A minibinder against a fly autophagy-related protein

The starting design is a minibinder of 85 residues, modelled against an autophagy-related protein from Brachycera, a group of flies. All structures and binding outcomes here come from computation, and none has been measured.

Target sequence: MMNSIDCYNTFIKTKHGKRDVNANNFNSLYATSDKGYQKTDEACAIRLRFPTKIPIIVDRYAREYELPYLNKRKFLVPQEITMAQFLLIIRNRLNISHNKALFLLVNNRTLVPMSKSITEVYEQHRSDDGFLYMTYTSQEVFG

Starting design: MKLSEKDKEKIAELILIMIEAQKKLSKILKKPGYKVIRVIYGNFDKNGNLKKIVGSLFPIKRDGKSEEELIEIAIEKMQELLKKQ

Computed backbone of the complex, before any changes:
Amino acid sequence: MMNSIDCYNTFIKTKHGKRDVNANNFNSLYATSDKGYQKTDEACAIRLRFPTKIPIIVDRYAREYELPYLNKRKFLVPQEITMAQFLLIIRNRLNISHNKALFLLVNNRTLVPMSKSITEVYEQHRSDDGFLYMTYTSQEVFG
Amino acid sequence: MKLSEKDKEKIAELILIMIEAQKKLSKILKKPGYKVIRVIYGNFDKNGNLKKIVGSLFPIKRDGKSEEELIEIAIEKMQELLKKQ
Repeated sequence: MMNSIDCYNTFIKTKHGKRDVNANNFNSLYATSDKGYQKTDEACAIRLRFPTKIPIIVDRYAREYELPYLNKRKFLVPQEITMAQFLLIIRNRLNISHNKALFLLVNNRTLVPMSKSITEVYEQHRSDDGFLYMTYTSQEVFG
Repeated sequence: MKLSEKDKEKIAELILIMIEAQKKLSKILKKPGYKVIRVIYGNFDKNGNLKKIVGSLFPIKRDGKSEEELIEIAIEKMQELLKKQ
């Protein structure tokens, strides 16, 4: 679990940083535009306020044309649930027949094992902005 | 670094306060023709102990420049601020 210092330090990334050759010092610089830091600040605040929840953004696959759009794309889910349980949550929100095909892709390309916990998926696949991104589709569009 | 649970709670509270303050400041600094760039400078000793963190928001005139160019300008401004220390 990311603690408070790690949360803020996650936003300190060397883009144009200098390393001080003095053995006693490290220097790092991170610069980003308002959209970038607003997103990272949102994710950081969520993680600090709700440390047992995972912030997920779910979008419809760009070439999907059968499944409906979700009315909300941001989800805050318990960290211990599995991908299978999250898939069921999405299916219920889409209000689609149980025999309709539904797949969740992580980072718009990767199908992960449905038995993995959301914690595991977040640690392995979260965006640099602190959100975990997923897309839903009725089609088998594997990599 | 070892932090007590009380220290961890205090640090989290301070980070949340900083985030809210930066949100308000960004809103004030946002104006037409400008892009607000956040620059964070961190300094750590060889043992990983935090020595200094400085964060600032820089409103940079777009003036036909790419986002990468605006970011470089903001970094230069931060470096100048740090030299005045």

The binder's first strand lies alongside a target strand, making backbone hydrogen bonds to the target's Phe26, Ser28, Tyr30, Thr32 and Asp34. Its first helix rests against the target's helices, reaching Tyr8, Asp41, Ala45 and Arg49. Each round makes substitutions in the incumbent, the best binder so far, and is judged against it.

Introduce Phe44Lys in round 1 and what you get is a predicted decline in binding. Phe44 ends the binder's first strand, where it lies against the target's Phe26 and shares a backbone hydrogen bond with it. The variant has no reliable placement on the target. A flexible, charged lysine is probably a poor substitute for a ring beside an aromatic partner.

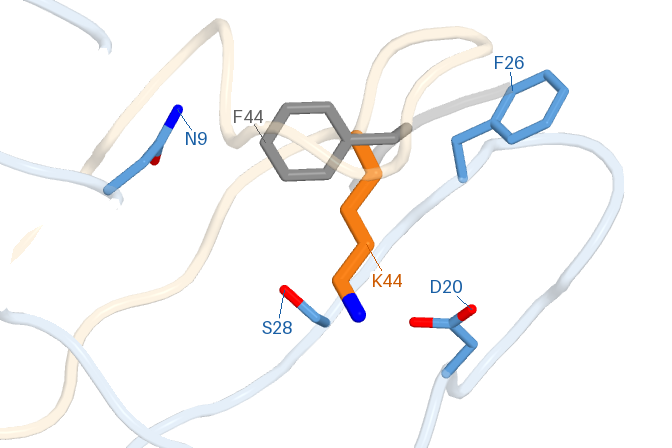
Phe44Lys near the target's Phe26 and Ser28, with the old side chain gray, the new one orange and target residues blue. These views use one predicted model apiece and draw its polar contacts as dashes; some don't hold up in repeat predictions, and the text doesn't count them.

In round 2, Arg38Phe appears to compromise predicted binding. From the first strand, Arg38 forms a salt bridge with the target's Asp41, leans on its Tyr37 and bonds to its Thr32 backbone. Phenylalanine cannot pair with a carboxylate, which may be why the modelled complex becomes uncertain.

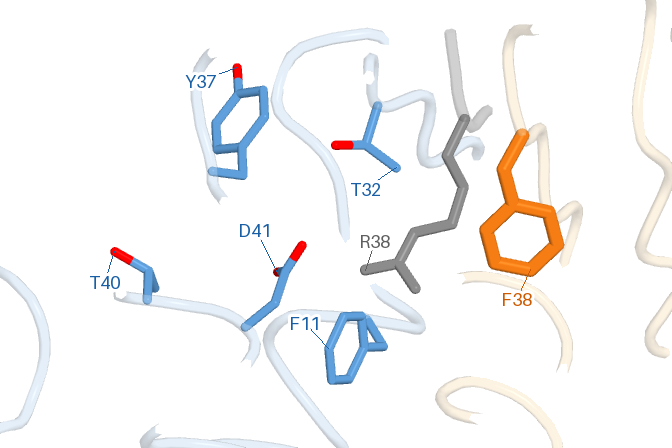
Arg38Phe with the target's Thr32, Tyr37 and Asp41.

Round 3 pairs Leu70Arg with Ile75Val, and the prediction is affinity-reducing. Both sit in the second helix, where Leu70 has no consistent target contact and Ile75 meets the target's Ala31. No dependable arrangement emerges. Valine may fall short of the target, or arginine may disturb the binder's fold.

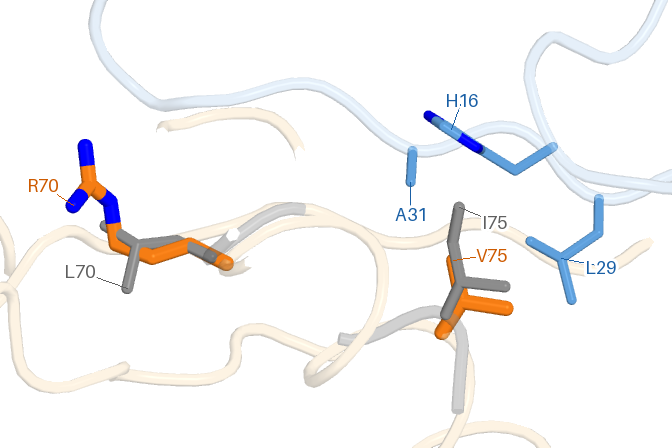
Ile75Val and Leu70Arg with the target's His16, Leu29 and Ala31.

With Leu16Phe, Glu72Leu and Ile75Lys, the round 4 variant is a weaker predicted binder. Leu16, in the first helix, nestles against the target's Ala45, Leu48 and Arg49, while Glu72 makes no regular contact. The variant's position is unresolved. A bulkier ring at 16 and a charge beside the target's nonpolar Ala31 are both plausible causes.

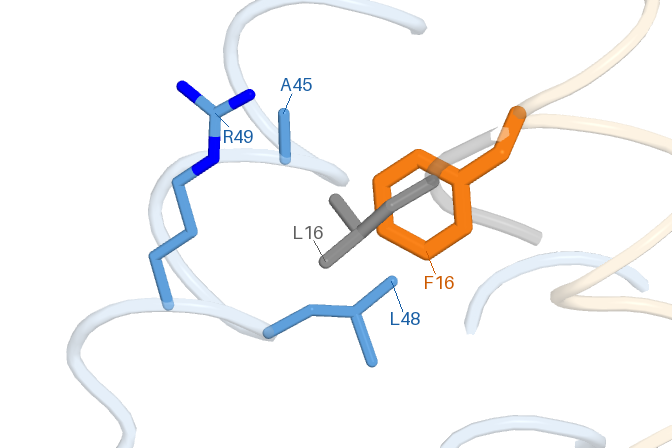
Leu16Phe, overlaid on the earlier design's pose, with the target's Ala45, Leu48 and Arg49.

The Leu57Ile variant of round 5 is expected to bind more weakly than the incumbent. Leu57, on the second strand, touches the target's Tyr37, and the isoleucine version cannot be placed with confidence. Both residues are equally large and nonpolar, so the different branching may be what matters.

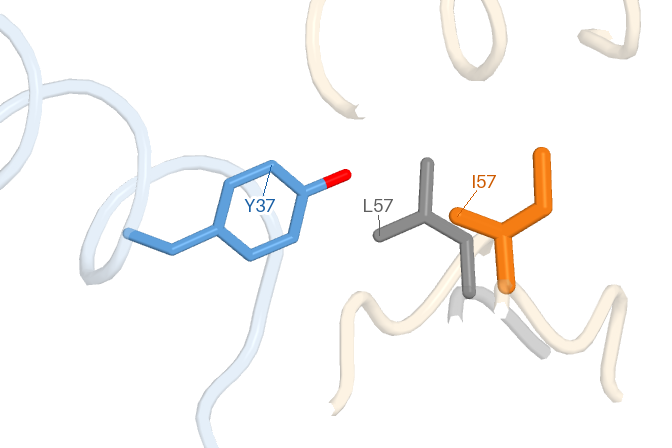
Leu57Ile, overlaid on the earlier design's pose, beside the target's Tyr37.

Incorporating Leu16Ile, Val39Asp and Gln79Tyr in round 6 reduces predicted affinity. Besides reshaping the contact at 16, this alters two residues that only graze the target's Leu29. No clear binding mode remains. Aspartate is a poor strand former and would put charge near a nonpolar patch, but its share of the loss is unknown.

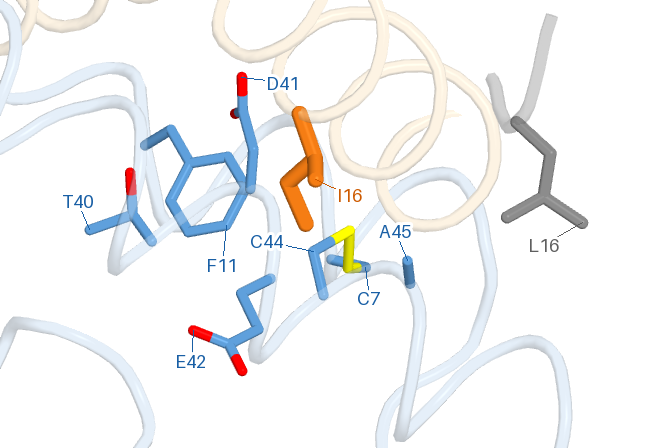
Leu16Ile, overlaid on the earlier design's pose, with target residues including Asp41, Glu42 and Ala45.

Introduce Ile37Leu, Arg38Leu and Glu72His in round 7 and modelled binding declines. Ile37 rests on the target's Ser33, next to the binder's salt-bridging Arg38. The variant finds no settled position. Losing the positive charge is a likely contributor, as in round 2.

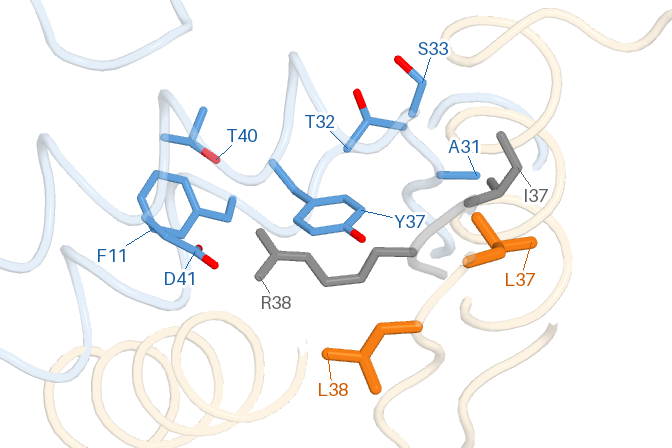
Arg38Leu and Ile37Leu, overlaid on the earlier design's pose, with the target's Thr32, Ser33, Tyr37 and Asp41.

In round 8, Ile40Thr appears in the modelling to weaken binding. Ile40 bonds to the backbone of the target's Tyr30 and presses its side chain against the target's Ile12. Threonine keeps the branched shape that suits a strand, yet the complex becomes doubtful, suggesting that this spot needs a larger, fully nonpolar side chain.

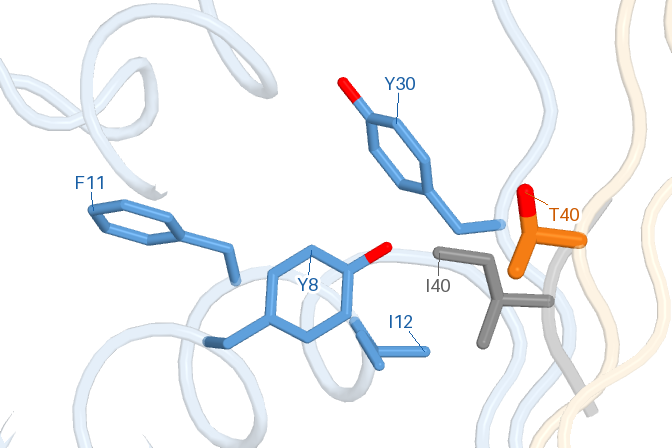
Ile40Thr with the target's Tyr8, Phe11, Ile12 and Tyr30.

For Leu16Lys, Val39Ile and Ile75Ala in round 9, the computed verdict is affinity-reducing. Lysine brings positive charge to a site beside the target's Arg49, alanine shortens the reach toward its Ala31, and isoleucine enlarges a marginal strand contact. With no trustworthy model of the complex, these effects cannot be separated.

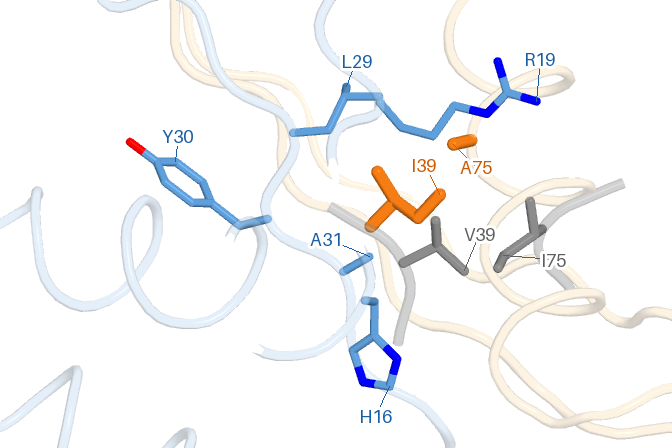
Val39Ile and Ile75Ala with the target's His16, Leu29, Tyr30 and Ala31.

With Glu20Lys, Lys35Ser and Gly42Met, the round 10 variant is a stronger predicted binder, and it becomes the incumbent. Met42 keeps glycine's backbone bond to the target's Ser28. Lys20 loses glutamate's faint contact with the target's Arg49, and Ser35 brushes the target's Asp34 where lysine lay against Ser33.

The binder also shifts: its Leu3 and Lys8 now meet the target's Tyr8, and its Ile15 leaves the target's Tyr8 and Leu48 for Phe11. Replacing a flexible glycine may steady the strand, though none of the three substitutions is tested alone.

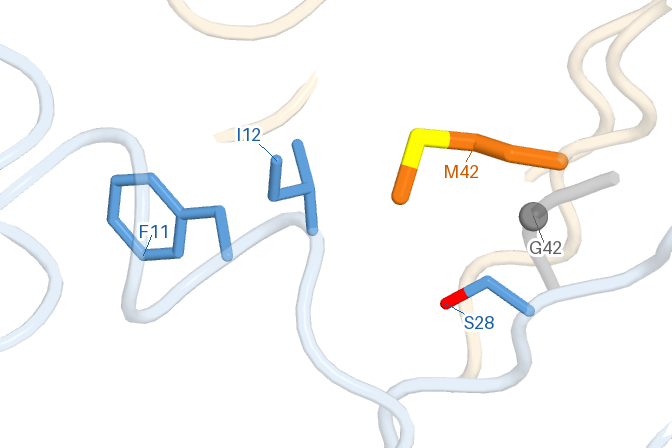
Gly42Met with the target's Phe11, Ile12 and Ser28.

The round 11 variant, Leu3Ile with Met42Ile, is expected to bind more strongly than the incumbent, and both substitutions carry forward. Ile3, in the opening loop, stays against the target's Tyr8 but gives up a backbone hydrogen bond to it. Ile42 retains the bond to the target's Ser28. The binder's Val39 and Ile75 take over from its Tyr41 at the target's Leu29, and its Phe44 reaches the target's Ile12. Isoleucine's preference for strands may help at 42.

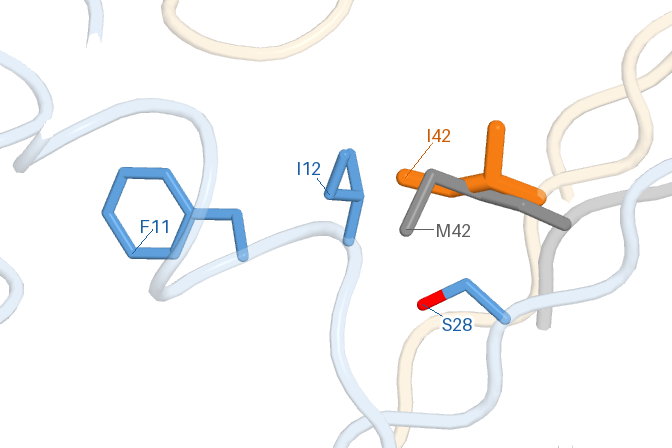
Met42Ile with the target's Phe11, Ile12 and Ser28.

Incorporating Lys8Arg and Leu16Phe in round 12 sharply reduces predicted affinity. Lys8, in the first helix, lies along the target's Tyr8, and Leu16 now fits among the target's Glu42, Ala45, Ile46 and Arg49. The variant cannot be positioned reliably. Both replacements are bulkier, and either could crowd the helix contact.

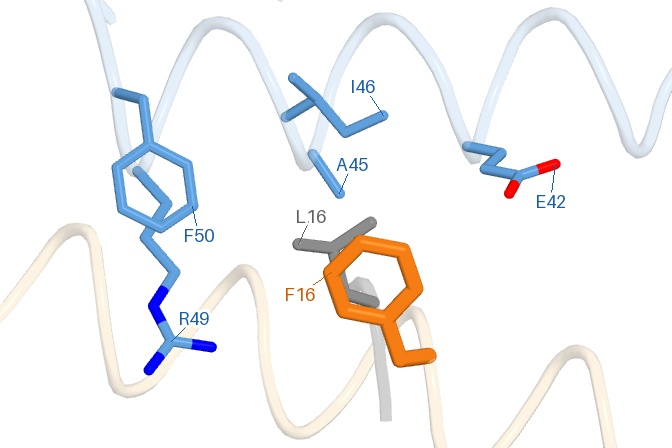
Leu16Phe with the target's Glu42, Ala45, Ile46, Arg49 and Phe50.

Introduce Arg38Gln, Asn43Gly and Asp45Asn in round 13 and the result is a steep predicted decline in binding. Arg38 now hydrogen-bonds to the target's Gln38 as well as pairing with its Asp41. Asn43 bonds to the target's Asn27, while Asp45, in a loop, is peripheral. The model yields no convincing complex, perhaps because glutamine lacks the charge and glycine loosens the strand.

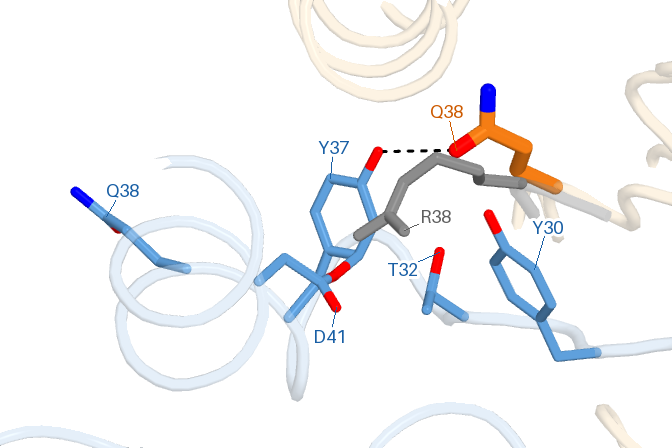
Arg38Gln with the target's Thr32, Gln38 and Asp41.

In round 14, Leu16Phe with Arg38Lys appears to compromise predicted binding severely. Lys38 keeps the salt bridge to the target's Asp41 and hydrogen-bonds to its Thr32, but loses its Gln38. Phe16 holds the target's Ala45, Ile46 and Arg49 but not Glu42. Elsewhere, the binder's Lys23 loses a salt bridge to that glutamate, and its Lys8 and Phe44 leave their aromatic partners. Keeping the charge at 38 is not enough in this combination, though either substitution could be responsible.

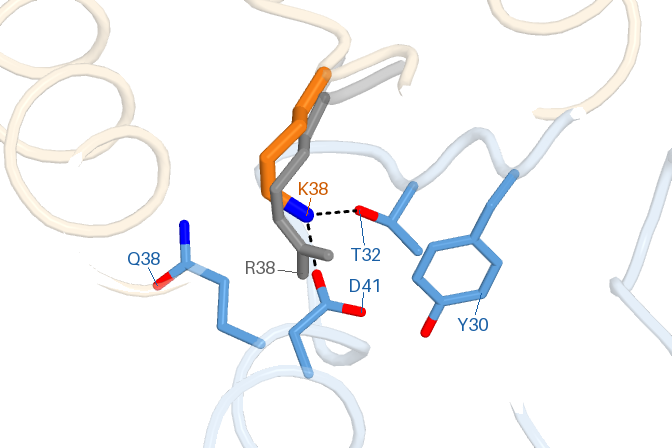
Arg38Lys with the target's Tyr30, Thr32, Gln38 and Asp41.

Round 15 combines Ala12Glu, Arg38Ile and Tyr41Glu, which are computed to be strongly affinity-reducing. Ala12, in the first helix, sits against the target's Ala45, Leu48 and Arg49, and Tyr41 lies on and hydrogen-bonds to the target's Asn27. The variant's placement is uncertain. Crowding at 12, the missing salt bridge and the lost ring could all contribute.

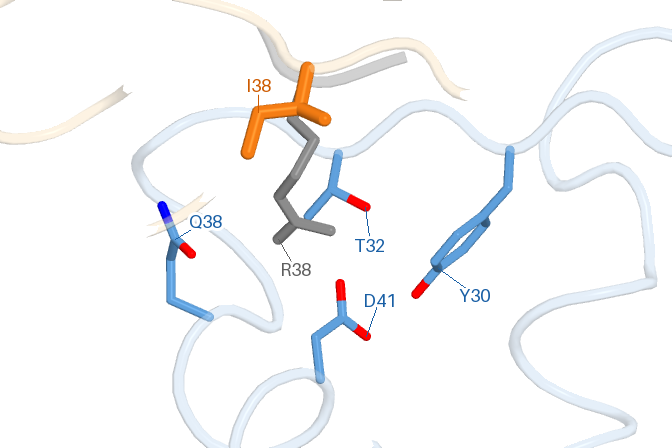
Arg38Ile, overlaid on the earlier design's pose, with the target's Thr32, Gln38 and Asp41.

With Ser56Tyr alone, the round 16 variant is a far weaker predicted binder. Neither residue at this second-strand position keeps contact with the target. The binder's Phe44 loses the target's Phe26, while its Tyr41 regains Leu29. These changes hardly explain so large a drop, and the ring may be straining the binder's own fold.

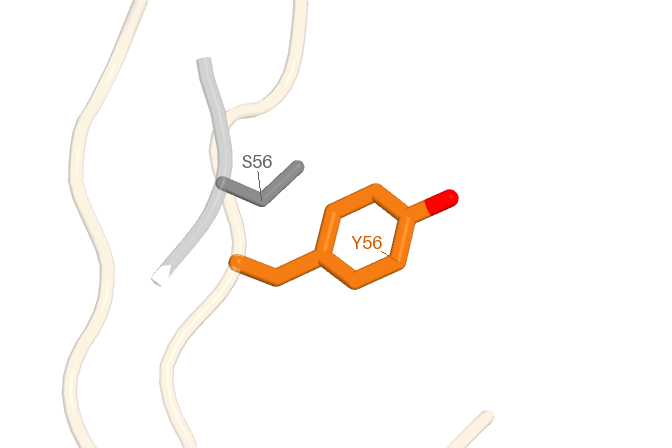
Ser56Tyr, with no target residue near enough to draw.

The round 17 variant, with Ala12Met, Ile37Thr and Asp45Ser, is expected to bind much more weakly than the incumbent. No credible arrangement is found. Methionine, like glutamate earlier, may be too long for the space at 12, but threonine also trims the nonpolar contact with the target's Ser33.

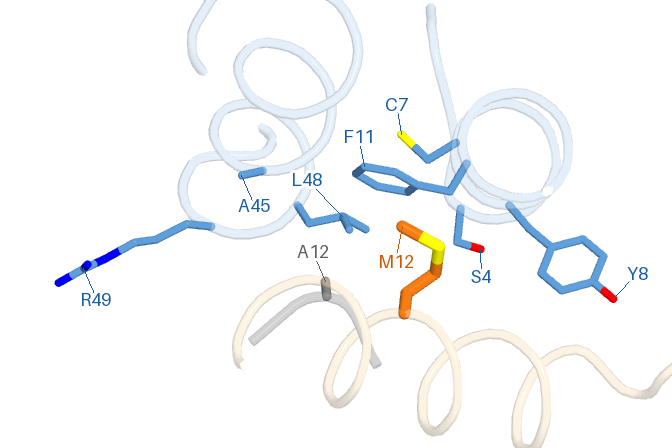
Ala12Met with target residues including Tyr8, Ala45, Leu48 and Arg49.

Incorporating Asn43Val and Ile71Leu in round 18 lowers predicted affinity. Val43 touches the target's Asn25 but cannot make asparagine's side-chain hydrogen bond to Asn27. Leu71, in the second helix, leaves the target's His16 for its Ala31, Thr32 and Ser33. The binder's Tyr41 also loses its bond to the target's Asn27, and its Phe44 parts from Phe26. New contacts elsewhere apparently fail to make up for this loosened end of the strand.

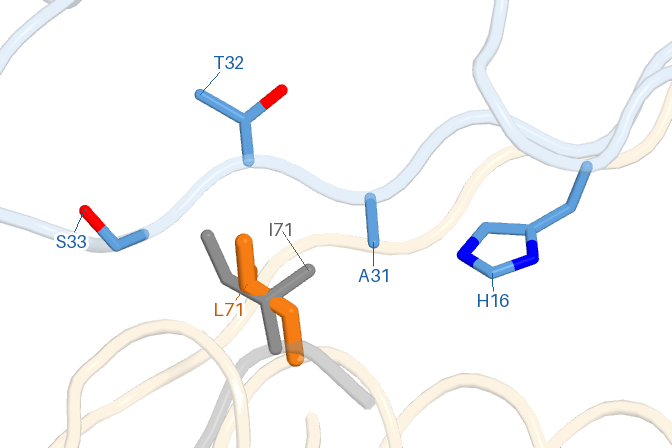
Ile71Leu with the target's His16, Ala31, Thr32 and Ser33.

Introduce Ala12Gly in round 19 and what you get is a predicted improvement in binding, so it is kept. Glycine only skims the target's Ala45, Leu48 and Arg49, where alanine pressed against them. The binder's Glu9 gains contact with that arginine, while its Glu67 lies less closely against the target's Ser33. Glycine usually destabilizes a helix, but here removing a methyl group may let the helix settle better against the target.

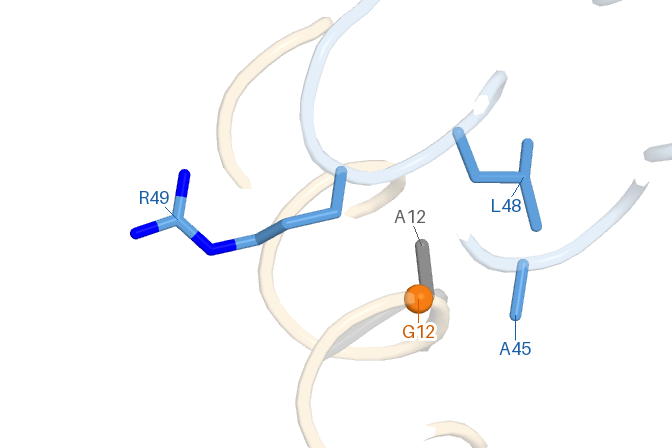
Ala12Gly with the target's Ala45, Leu48 and Arg49.

This last variant is the best overall. It differs from the start by Leu3Ile, Ala12Gly, Glu20Lys, Lys35Ser and Gly42Ile, and it is predicted to bind far better, with a confidently modelled interface.

Final design: MKISEKDKEKIGELILIMIKAQKKLSKILKKPGYSVIRVIYINFDKNGNLKKIVGSLFPIKRDGKSEEELIEIAIEKMQELLKKQ

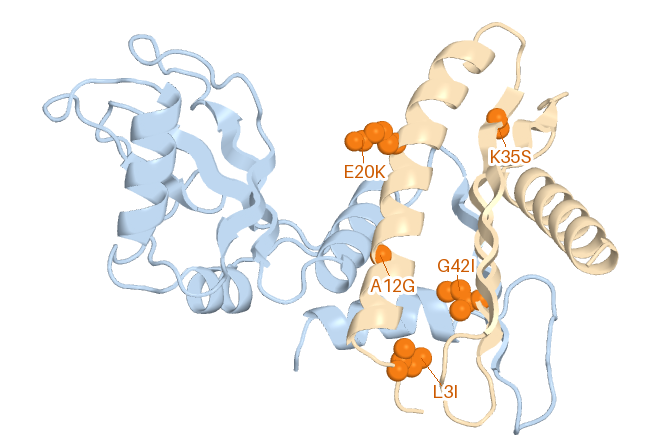
The final complex, with the target pale blue, the binder pale orange and side chains that differ from the start as orange spheres.

The predictions favor a binder that pairs a strand with the target from Phe26 to Asp34. Along it, they favor an aromatic residue at 44 against the target's Phe26, isoleucine at 40 and 42, and hydrogen-bonding side chains at 41 and 43 for the target's Asn27. Arginine at 38 serves the target's Asp41 and Gln38, and every variant replacing it is predicted to bind less well.

On the helices, the predictions favor glycine at 12 and leucine at 16 facing the target's Ala45 and Arg49, and isoleucine at 75 over its Leu29 and Ala31, although 16 and 75 change only in combinations. They argue against long side chains at 12, lysine at 44 and a polar residue at 40, and they warn that even a conservative swap at 57 or added bulk away from the interface at 56 can be costly.